User: An isoleucine sits just after a cysteine and a proline in a loop of my target, a 4Fe-4S ferredoxin-type domain-containing protein. My 65-residue minibinder is modelled against that loop and the neighbouring strands.

Target: MKMAKYKLQADVKKCIGCHSCEIACKQEFHLPVGPMPIRVVKIGPRMINGGLRTDYVPVFCKHCEDAPCIRACPEHALYKRPDGIVMVNKEKCIGCQLCIDACPINAPQFNPELGKIELCNLCAHRIEKGEKPLCVLVCPARCLYFGETTEVNKKMQEIKVKDVFNFK

Starting binder: QSRRRRRLEYSRERLENISEDDIDDDFLIIIIYRVKEDDNDVEIVEYLLELARKNNIDVERYFHQ

This is the structural model for those sequences.
């Protein structure tokens, strides 16, 4: 089984940059100022085709099939559940931050109060009860899609087809 | 100083080892953004733009001049 069971993916075109997802995540996991397992990155403002454009990208762990963060961890604190969710064993984590550098999107975050790494876990405690991640629930633009990997992939493909047809 | 070292260690070879099964629109957009912000390595950016085209990911709206 190569594919992770669950997937979270953003339709970047819809993100409005409100940061609600960041706040919900920090509150749910009682995080201090600093670490944001989901964070919104602003791209711009910049000039494109004679107009100013600003775009927003929610950034979070993609729970990669071959996770560079797991390979980089000298203490083996990062591990993958059978369902593909990447987790942090904070008892083993020494706070070296090598996983942050190994991740192509810097998804792992350093918690300076604990001296440990924080990482999105798809709200494992919620999804195990049949609930959705909080970032999905709070997003007013509904730009975050969560579900079984094949269902999310199908949905994102449908969005792409619709965009091409509508020249968007 | 250490930021520069991290950027240098973030080489093309490392980015080329990203599994095609892990490539999504949001993932690739932010990787390109990071490379442009960190050192704006033209060769790496061009590689990532080609990877986007290969996977039918429209990134040009975010980075077109």
């Amino acid at each position: 089984m190569k594919m992770a069971k669950y997937k979270l993916q953003a339709d970047v075109k819809k993100c409005i940059g409100c940061h609600s997802c960041e706040i919900a995540c920090k509150q749910e996991f009682h995080l201090p100022v600093g670490p944001m397992p989901i964070r919104v990155v602003k791209i711009g403002p910049r000039m494109i085709n004679g107009g100013l454009r600003t775009d927003y990208v929610p950034v979070f762990c993609k729970h990669c099939e071959d996770a560079p963060c797991i390979r980089a961890c000298p203490e083996h604190a990062l591990y993958k559940r059978p369902d593909g969710i990447v987790m942090v064993n904070k008892e083993k984590c020494i706070g070296c931050q090598l996983c942050i550098d190994a991740c192509p999107i810097n998804a792992p975050q350093f918690n300076p109060e604990l001296g440990k790494i924080e990482l999105c876990n798809l709200c494992a405690h919620r999804i195990e009860k049949g609930e959705k991640p909080l970032c999905v629930l709070v997003c007013p633009a509904r730009c975050l899609y969560f579900g079984e990997t094949t269902e999310v992939n199908k949905k994102m493909q449908e969005i792409k087809v619709k965009d091409v047809f509508n020249f968007k | 100083q250490s930021r520069r070292r991290r950027r240098l260690e973030y080489s093309r070879e490392r980015l080329e080892n990203i599994s095609e099964d892990d490539i999504d629109d949001d993932f690739l957009i932010i990787i390109i953004y990071r490379v442009k912000e960190d050192d704006n390595d033209v060769e790496i950016v061009e590689y990532l733009l080609e990877l986007a085209r290969k996977n039918n990911i429209d990134v040009e709206r975010y980075f077109h001049q």

Expert: That isoleucine is the target's I105, facing the binder's second helix. The structures and binding effects here, however plausible, are computed rather than measured.

User: The first step is D26->H. This second-helix aspartate touches target A10, hydrogen-bonds to its backbone and pairs with K62. What is the verdict?

Expert: Neutral; predicted binding is flat, and the start remains the working design. Histidine hydrogen-bonds to target Q9, K62 and the P58 backbone, and packs against A10, V12 and F60. Salt bridges to target K62, K7 and K160 disappear, perhaps cancelling those gains.

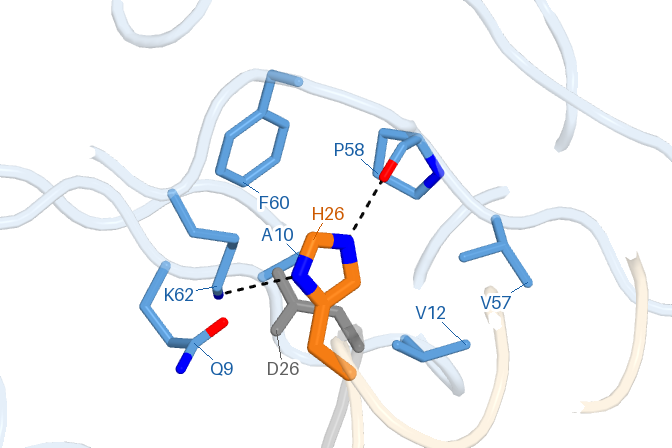
D26->H near target Q9, A10, F60 and K62, with the old side chain gray, the new one orange and target residues blue. Here and below, any dashes link polar atoms that lie close in one sampled model; the text counts only contacts that most of the models share.

User: Would D21->N, at a loop position with no lasting target contact, change binding?

Expert: Yes, it is predicted to bind more strongly and becomes the working design. Asparagine rests against target E65 and hydrogen-bonds to it. A neutral amide can donate a hydrogen bond to a carboxylate that aspartate would repel, which probably explains the gain.

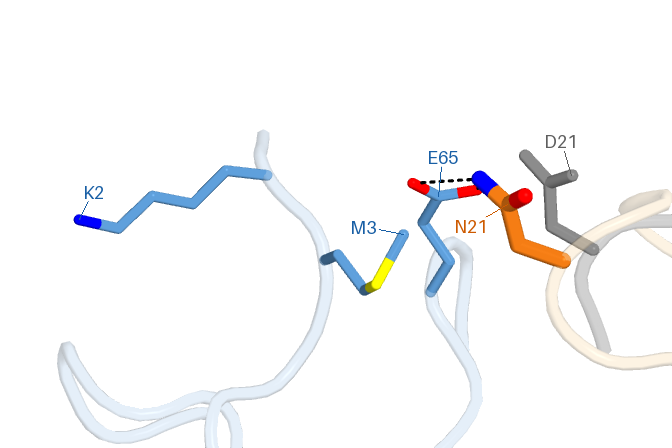
D21->N with target K2, M3 and E65.

User: How would D26->Y/Y33->L/R61->Y fare? D26 holds target A10 and K62, Y33 lies on V41 and I43, and R61 pairs with D55 beside K13, R46 and R53.

Expert: Likely far worse than the working design, which stays. No reliable bound arrangement emerges, so there are no new contacts to read. Losing salt bridges while changing side-chain bulk may be too disruptive, but no single edit can be blamed.

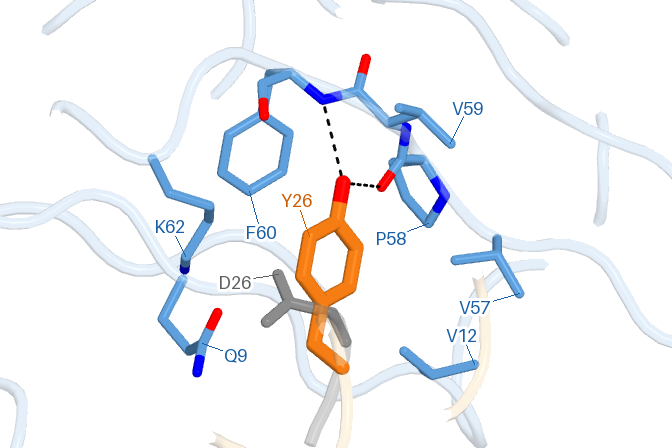
D26->Y with target Q9, V12, F60 and K62.

User: Should I order R7->H/D24->Y/R61->Y? Binder R7 has no regular partner, D24 pairs with target K7 and K62 and touches Q9, and R61 pairs with D55.

Expert: Predicted binding drops sharply, so the edits are set aside. Again the binder finds no convincing placement. Tyrosine cannot replace the charge of D24 or R61, a plausible cause. R61->Y appears in both this step and the previous one, but never alone.

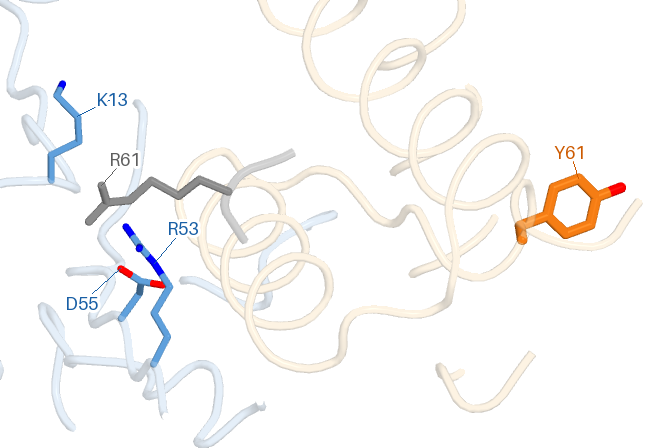
R61->Y, laid onto the earlier design's pose, with target K13, R53 and D55.

User: Is S19->K/D25->V a stronger or weaker candidate? S19 hydrogen-bonds to target E65, and D25 pairs with K160.

Expert: Much weaker in the prediction, so it is discarded. The lysine finds no stable partner, despite its charge suiting E65, and valine only grazes target Q9. Binder N21 also loses E65, and D22 loses C64. The loop seems to loosen, though either edit could be responsible.

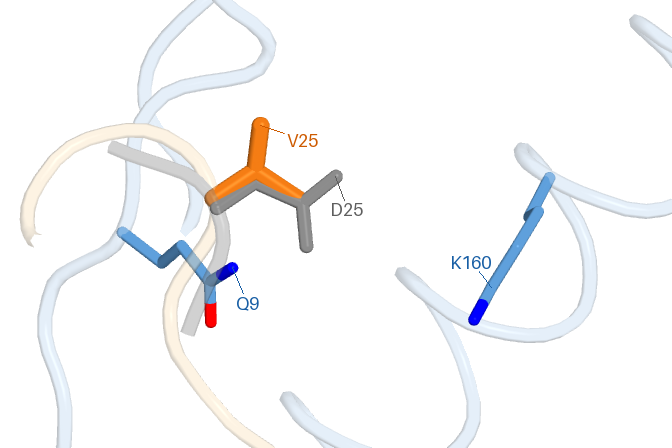
D25->V with target Q9 and K160.

User: What is your verdict on I30->A? This second-helix isoleucine packs against target V41, V59 and I105.

Expert: Favourable; computed binding goes up, and this becomes the working design. Alanine keeps V59 and I105 but gives up V41, while binder R14 reaches target A102 and D26 reaches Q9. A smaller side chain may let the helix settle more comfortably, though the contacts do not establish that.

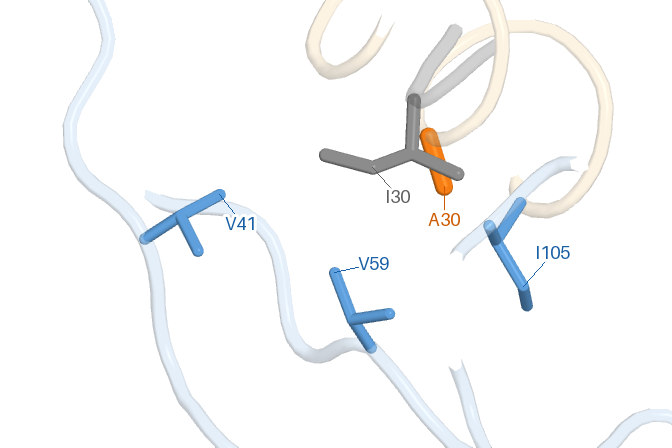
I30->A with target V41, V59 and I105.

User: Would E9->D make a difference? It sits in the first helix, without a consistent target contact.

Expert: Essentially none is predicted, and the working design keeps E9. Aspartate finds no partner either, as one might expect when the same charge stays away from the interface.

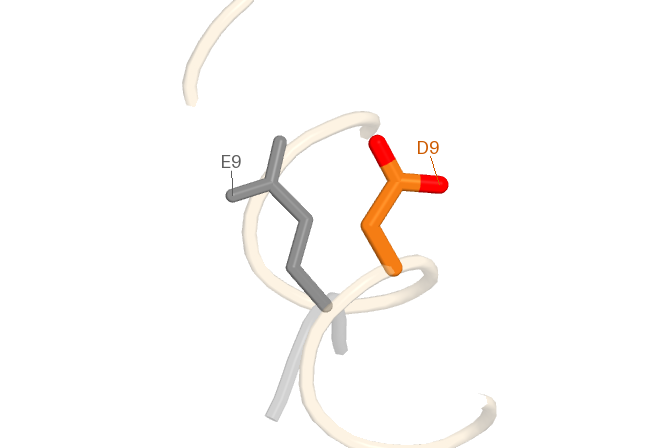
E9->D, with the old binder laid onto the new pose and no target residue near enough to draw.

User: Suppose the binder carries D22->L/F27->Y/F63->L. D22 lies against target C64 and E65, bonding to the E65 backbone. F27 covers K62, C64, P104 and I105, and F63 touches I43.

Expert: It likely fares far worse, so none of these is kept. L22 merely brushes target N153, Y27 retains only K62 and I105, and L63 loses I43. Binder N21's hydrogen bond to E65 goes too. Weakening several attachment points together probably explains the fall.

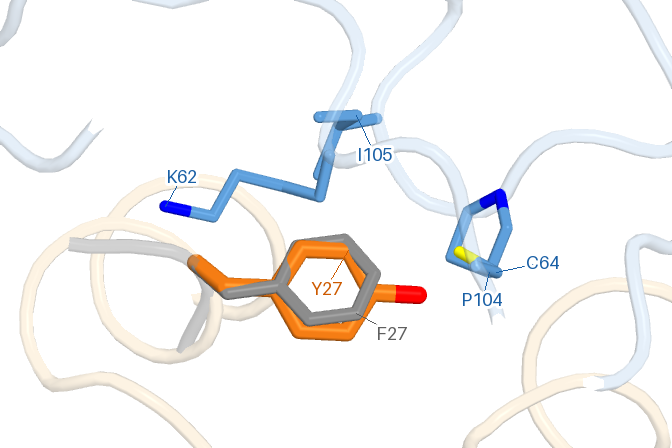
F27->Y with target K62, C64, P104 and I105.

User: Is E9->D/R14->F/I31->M worth ordering? E9 has no partner, first-helix R14 touches target A102 and bonds to the D101 backbone, and I31 rests on P104 and I105.

Expert: Predicted binding improves, and all three edits enter the working design. F14 lies against target C64, P68 and P104, M31 keeps the isoleucine's partners, and D9 remains unengaged. Aromatic rings pack well against prolines, making F14 an attractive explanation. E9->D was neutral alone, but the other two edits cannot be separated.

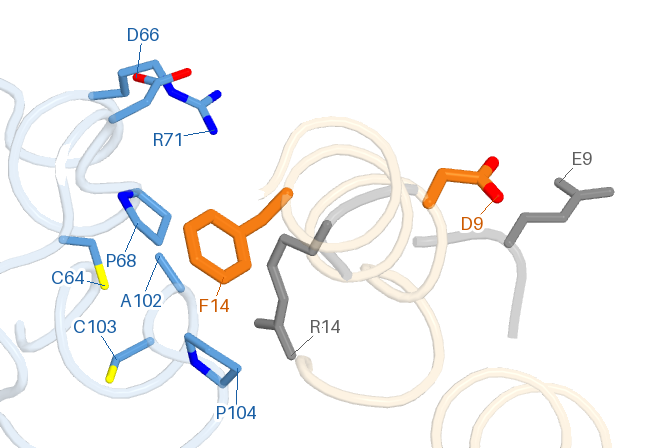
R14->F and E9->D, with target residues including C64, P68 and P104.

User: Would R4->Q/F27->V be a stronger or weaker candidate? R4 makes no sustained contact, while F27 spans target K62, C64, P104 and I105.

Expert: Weaker, the prediction suggests, and the working design stands. Q4 stays unengaged, and V27 reaches only K62. Binder F14 also loses C64, and S19 loses E65. Valine is probably too short to cover this nonpolar patch, although it is not tested alone.

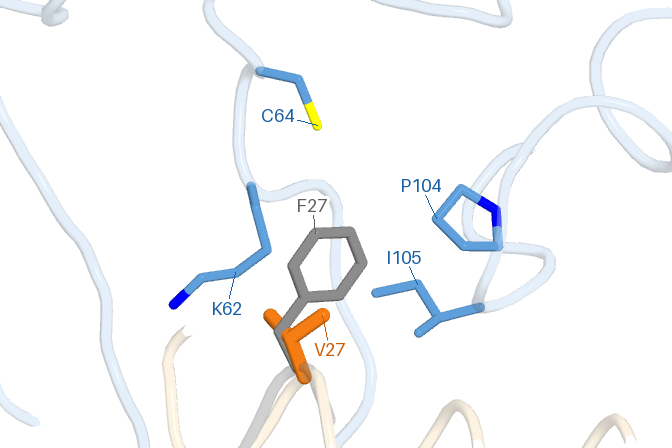
F27->V with target K62, C64, P104 and I105.

User: How do you rate R4->M/F14->W/R34->Q? R4 is free, and F14 covers target C64, P68 and P104. R34 lies along P104, I105 and N106, hydrogen-bonding to N106 and the D101 and C103 backbones.

Expert: Neutral; expected binding is level, and the edits are not adopted. W14 keeps the same patch and adds a bond to the target's D66 backbone. Q34 trades arginine's hydrogen bonds for one to target R39, still touching I105 and N106. M4 finds no partner. Gains and losses may balance.

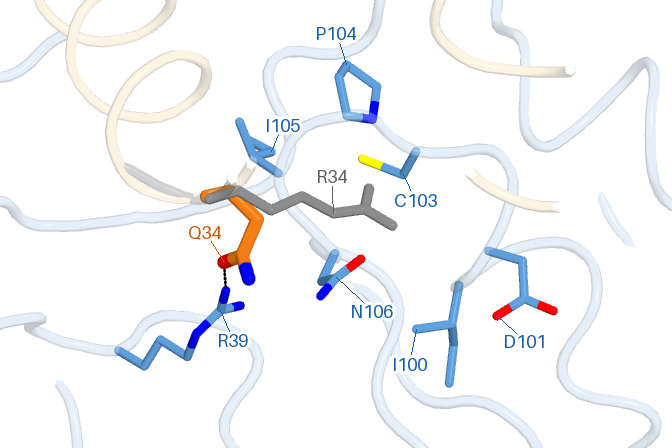
R34->Q with target R39, D101, C103, P104, I105 and N106.

User: Would S11->M/D39->E alter binding? First-helix S11 only skims target D101, and second-helix D39 has no steady partner.

Expert: Yes, stronger binding is predicted, and both join the working design. M11 packs onto target P104, while E39 remains unengaged. Binder R6 and R7 now pair with D101, and R7 hydrogen-bonds to N106. Methionine's flexible, nonpolar chain may help seat the first helix, though a contribution from E39 cannot be excluded.

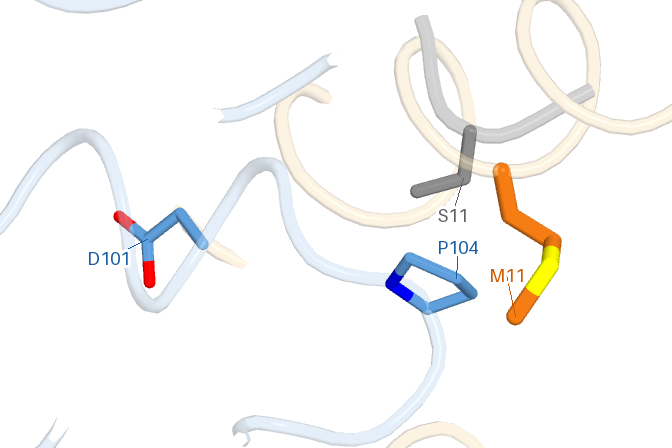
S11->M with target D101 and P104.

User: How would R7->E fare, given that this arginine pairs with target D101 and bonds to N106?

Expert: Likely worse, so R7 stays. Glutamate still touches D101, but sets one negative charge against another and loses the N106 bond. Binder D38 also lets go of N106. Turning attraction into repulsion is the probable cause.

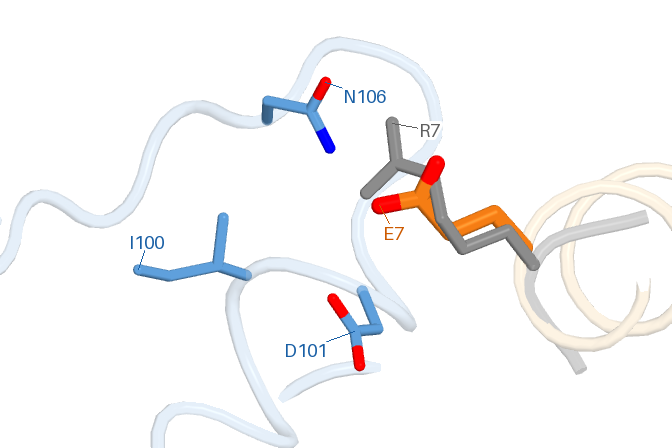
R7->E with target I100, D101 and N106.

User: Should I order S19->E/F63->L? S19 touches and hydrogen-bonds to target E65, and F63 rests on I43.

Expert: Predicted binding drops, so the working design is unchanged. E19 makes no lasting contact, and L63 swaps I43 for a backbone bond to target R46. Binder N21 loses its E65 bond, while F14 and D22 lose C64. Both lysine and glutamate at 19 accompany a looser loop, suggesting that serine's size matters, but neither is tested alone.

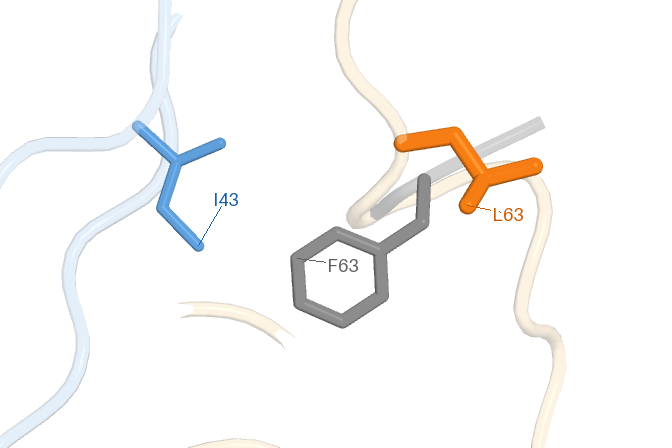
F63->L with target I43.

User: Is Y10->A/R61->E stronger or weaker? Y10 covers target A72, D101 and A102. R61 pairs with D55, bonds to R46 through its backbone and sits against the like-charged R53.

Expert: Neither; it looks equivalent in the prediction and is not carried forward. Binder A10 keeps only A102. E61 retains the backbone bond and pairs with R53 instead of D55. With both charges nearby on the target, position 61 seems able to use either.

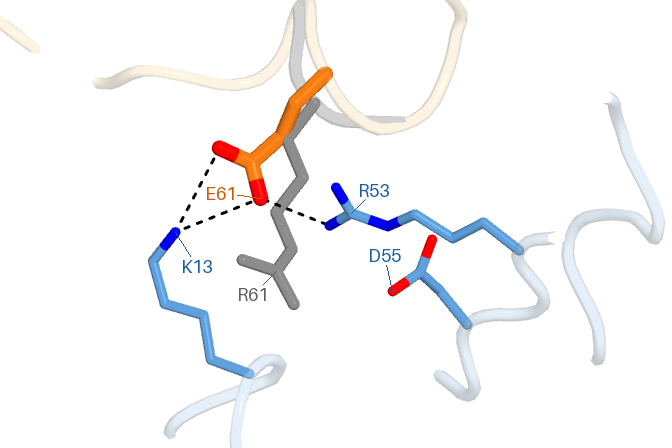
R61->E with target K13, R53 and D55.

User: And your verdict on D22->E/R61->E? D22 touches target C64 and bonds to the E65 backbone, while R61 pairs with D55.

Expert: Neutral; modelled binding is flat, and the working design stays. E22 keeps the backbone bond but moves from C64 toward E65's like charge, and binder N21 loses its hydrogen bond there. E61 again pairs with target R53. These exchanges apparently add up to little.

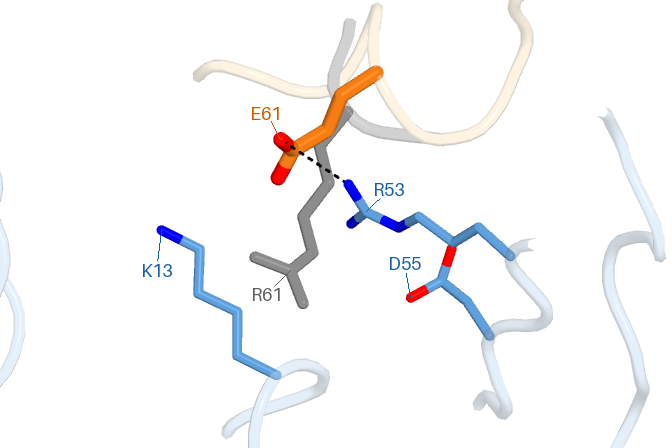
R61->E alongside target K13, R53 and D55.

User: Which design comes out best overall?

Expert: The one carrying E9->D/S11->M/R14->F/D21->N/I30->A/I31->M/D39->E. It is predicted to bind far better than the start, with a confidently modelled interface.

Final binder: QSRRRRRLDYMREFLENISENDIDDDFLIAMIYRVKEDENDVEIVEYLLELARKNNIDVERYFHQ

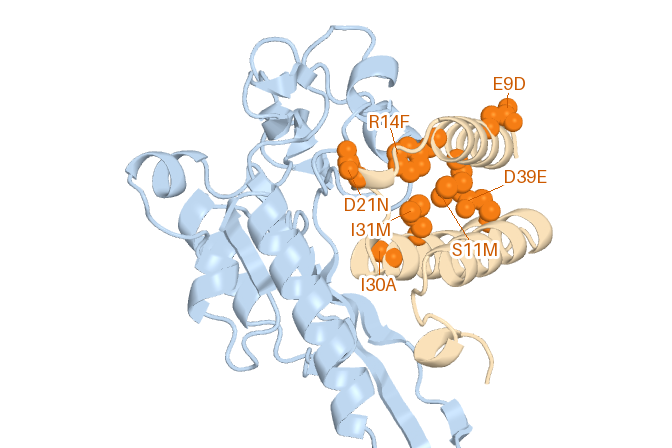
The final complex, with the target pale blue, the binder pale orange and side chains that differ from the start as orange spheres.

User: What does this target want from a binder?

Expert: The predictions favor nonpolar cover over target C64, P68, P104 and I105, supplied by binder M11, F27, M31 and an aromatic ring at 14, with a small residue at 30. Binder I29, Y33, Y62 and F63 extend the packing across target V12, V41 and I43.

Around that core, they favor matched charges: binder D24, D25 and D26 facing target K7, K62 and K160, and arginines, notably R7, facing D101. Small, neutral hydrogen-bond donors at binder 19 and 21 suit target E65, while R34 bonds to N106. Position 61 appears to accept either charge.

The clearest thing to avoid is an acid at binder 7, and asparagine is preferred to aspartate at 21. With less certainty, because the edits come in groups, the predictions also disfavor replacing F27 or F63, putting long charged residues at 19, and exchanging the acids at 22 and 24 to 26, or R61, for hydrophobic side chains.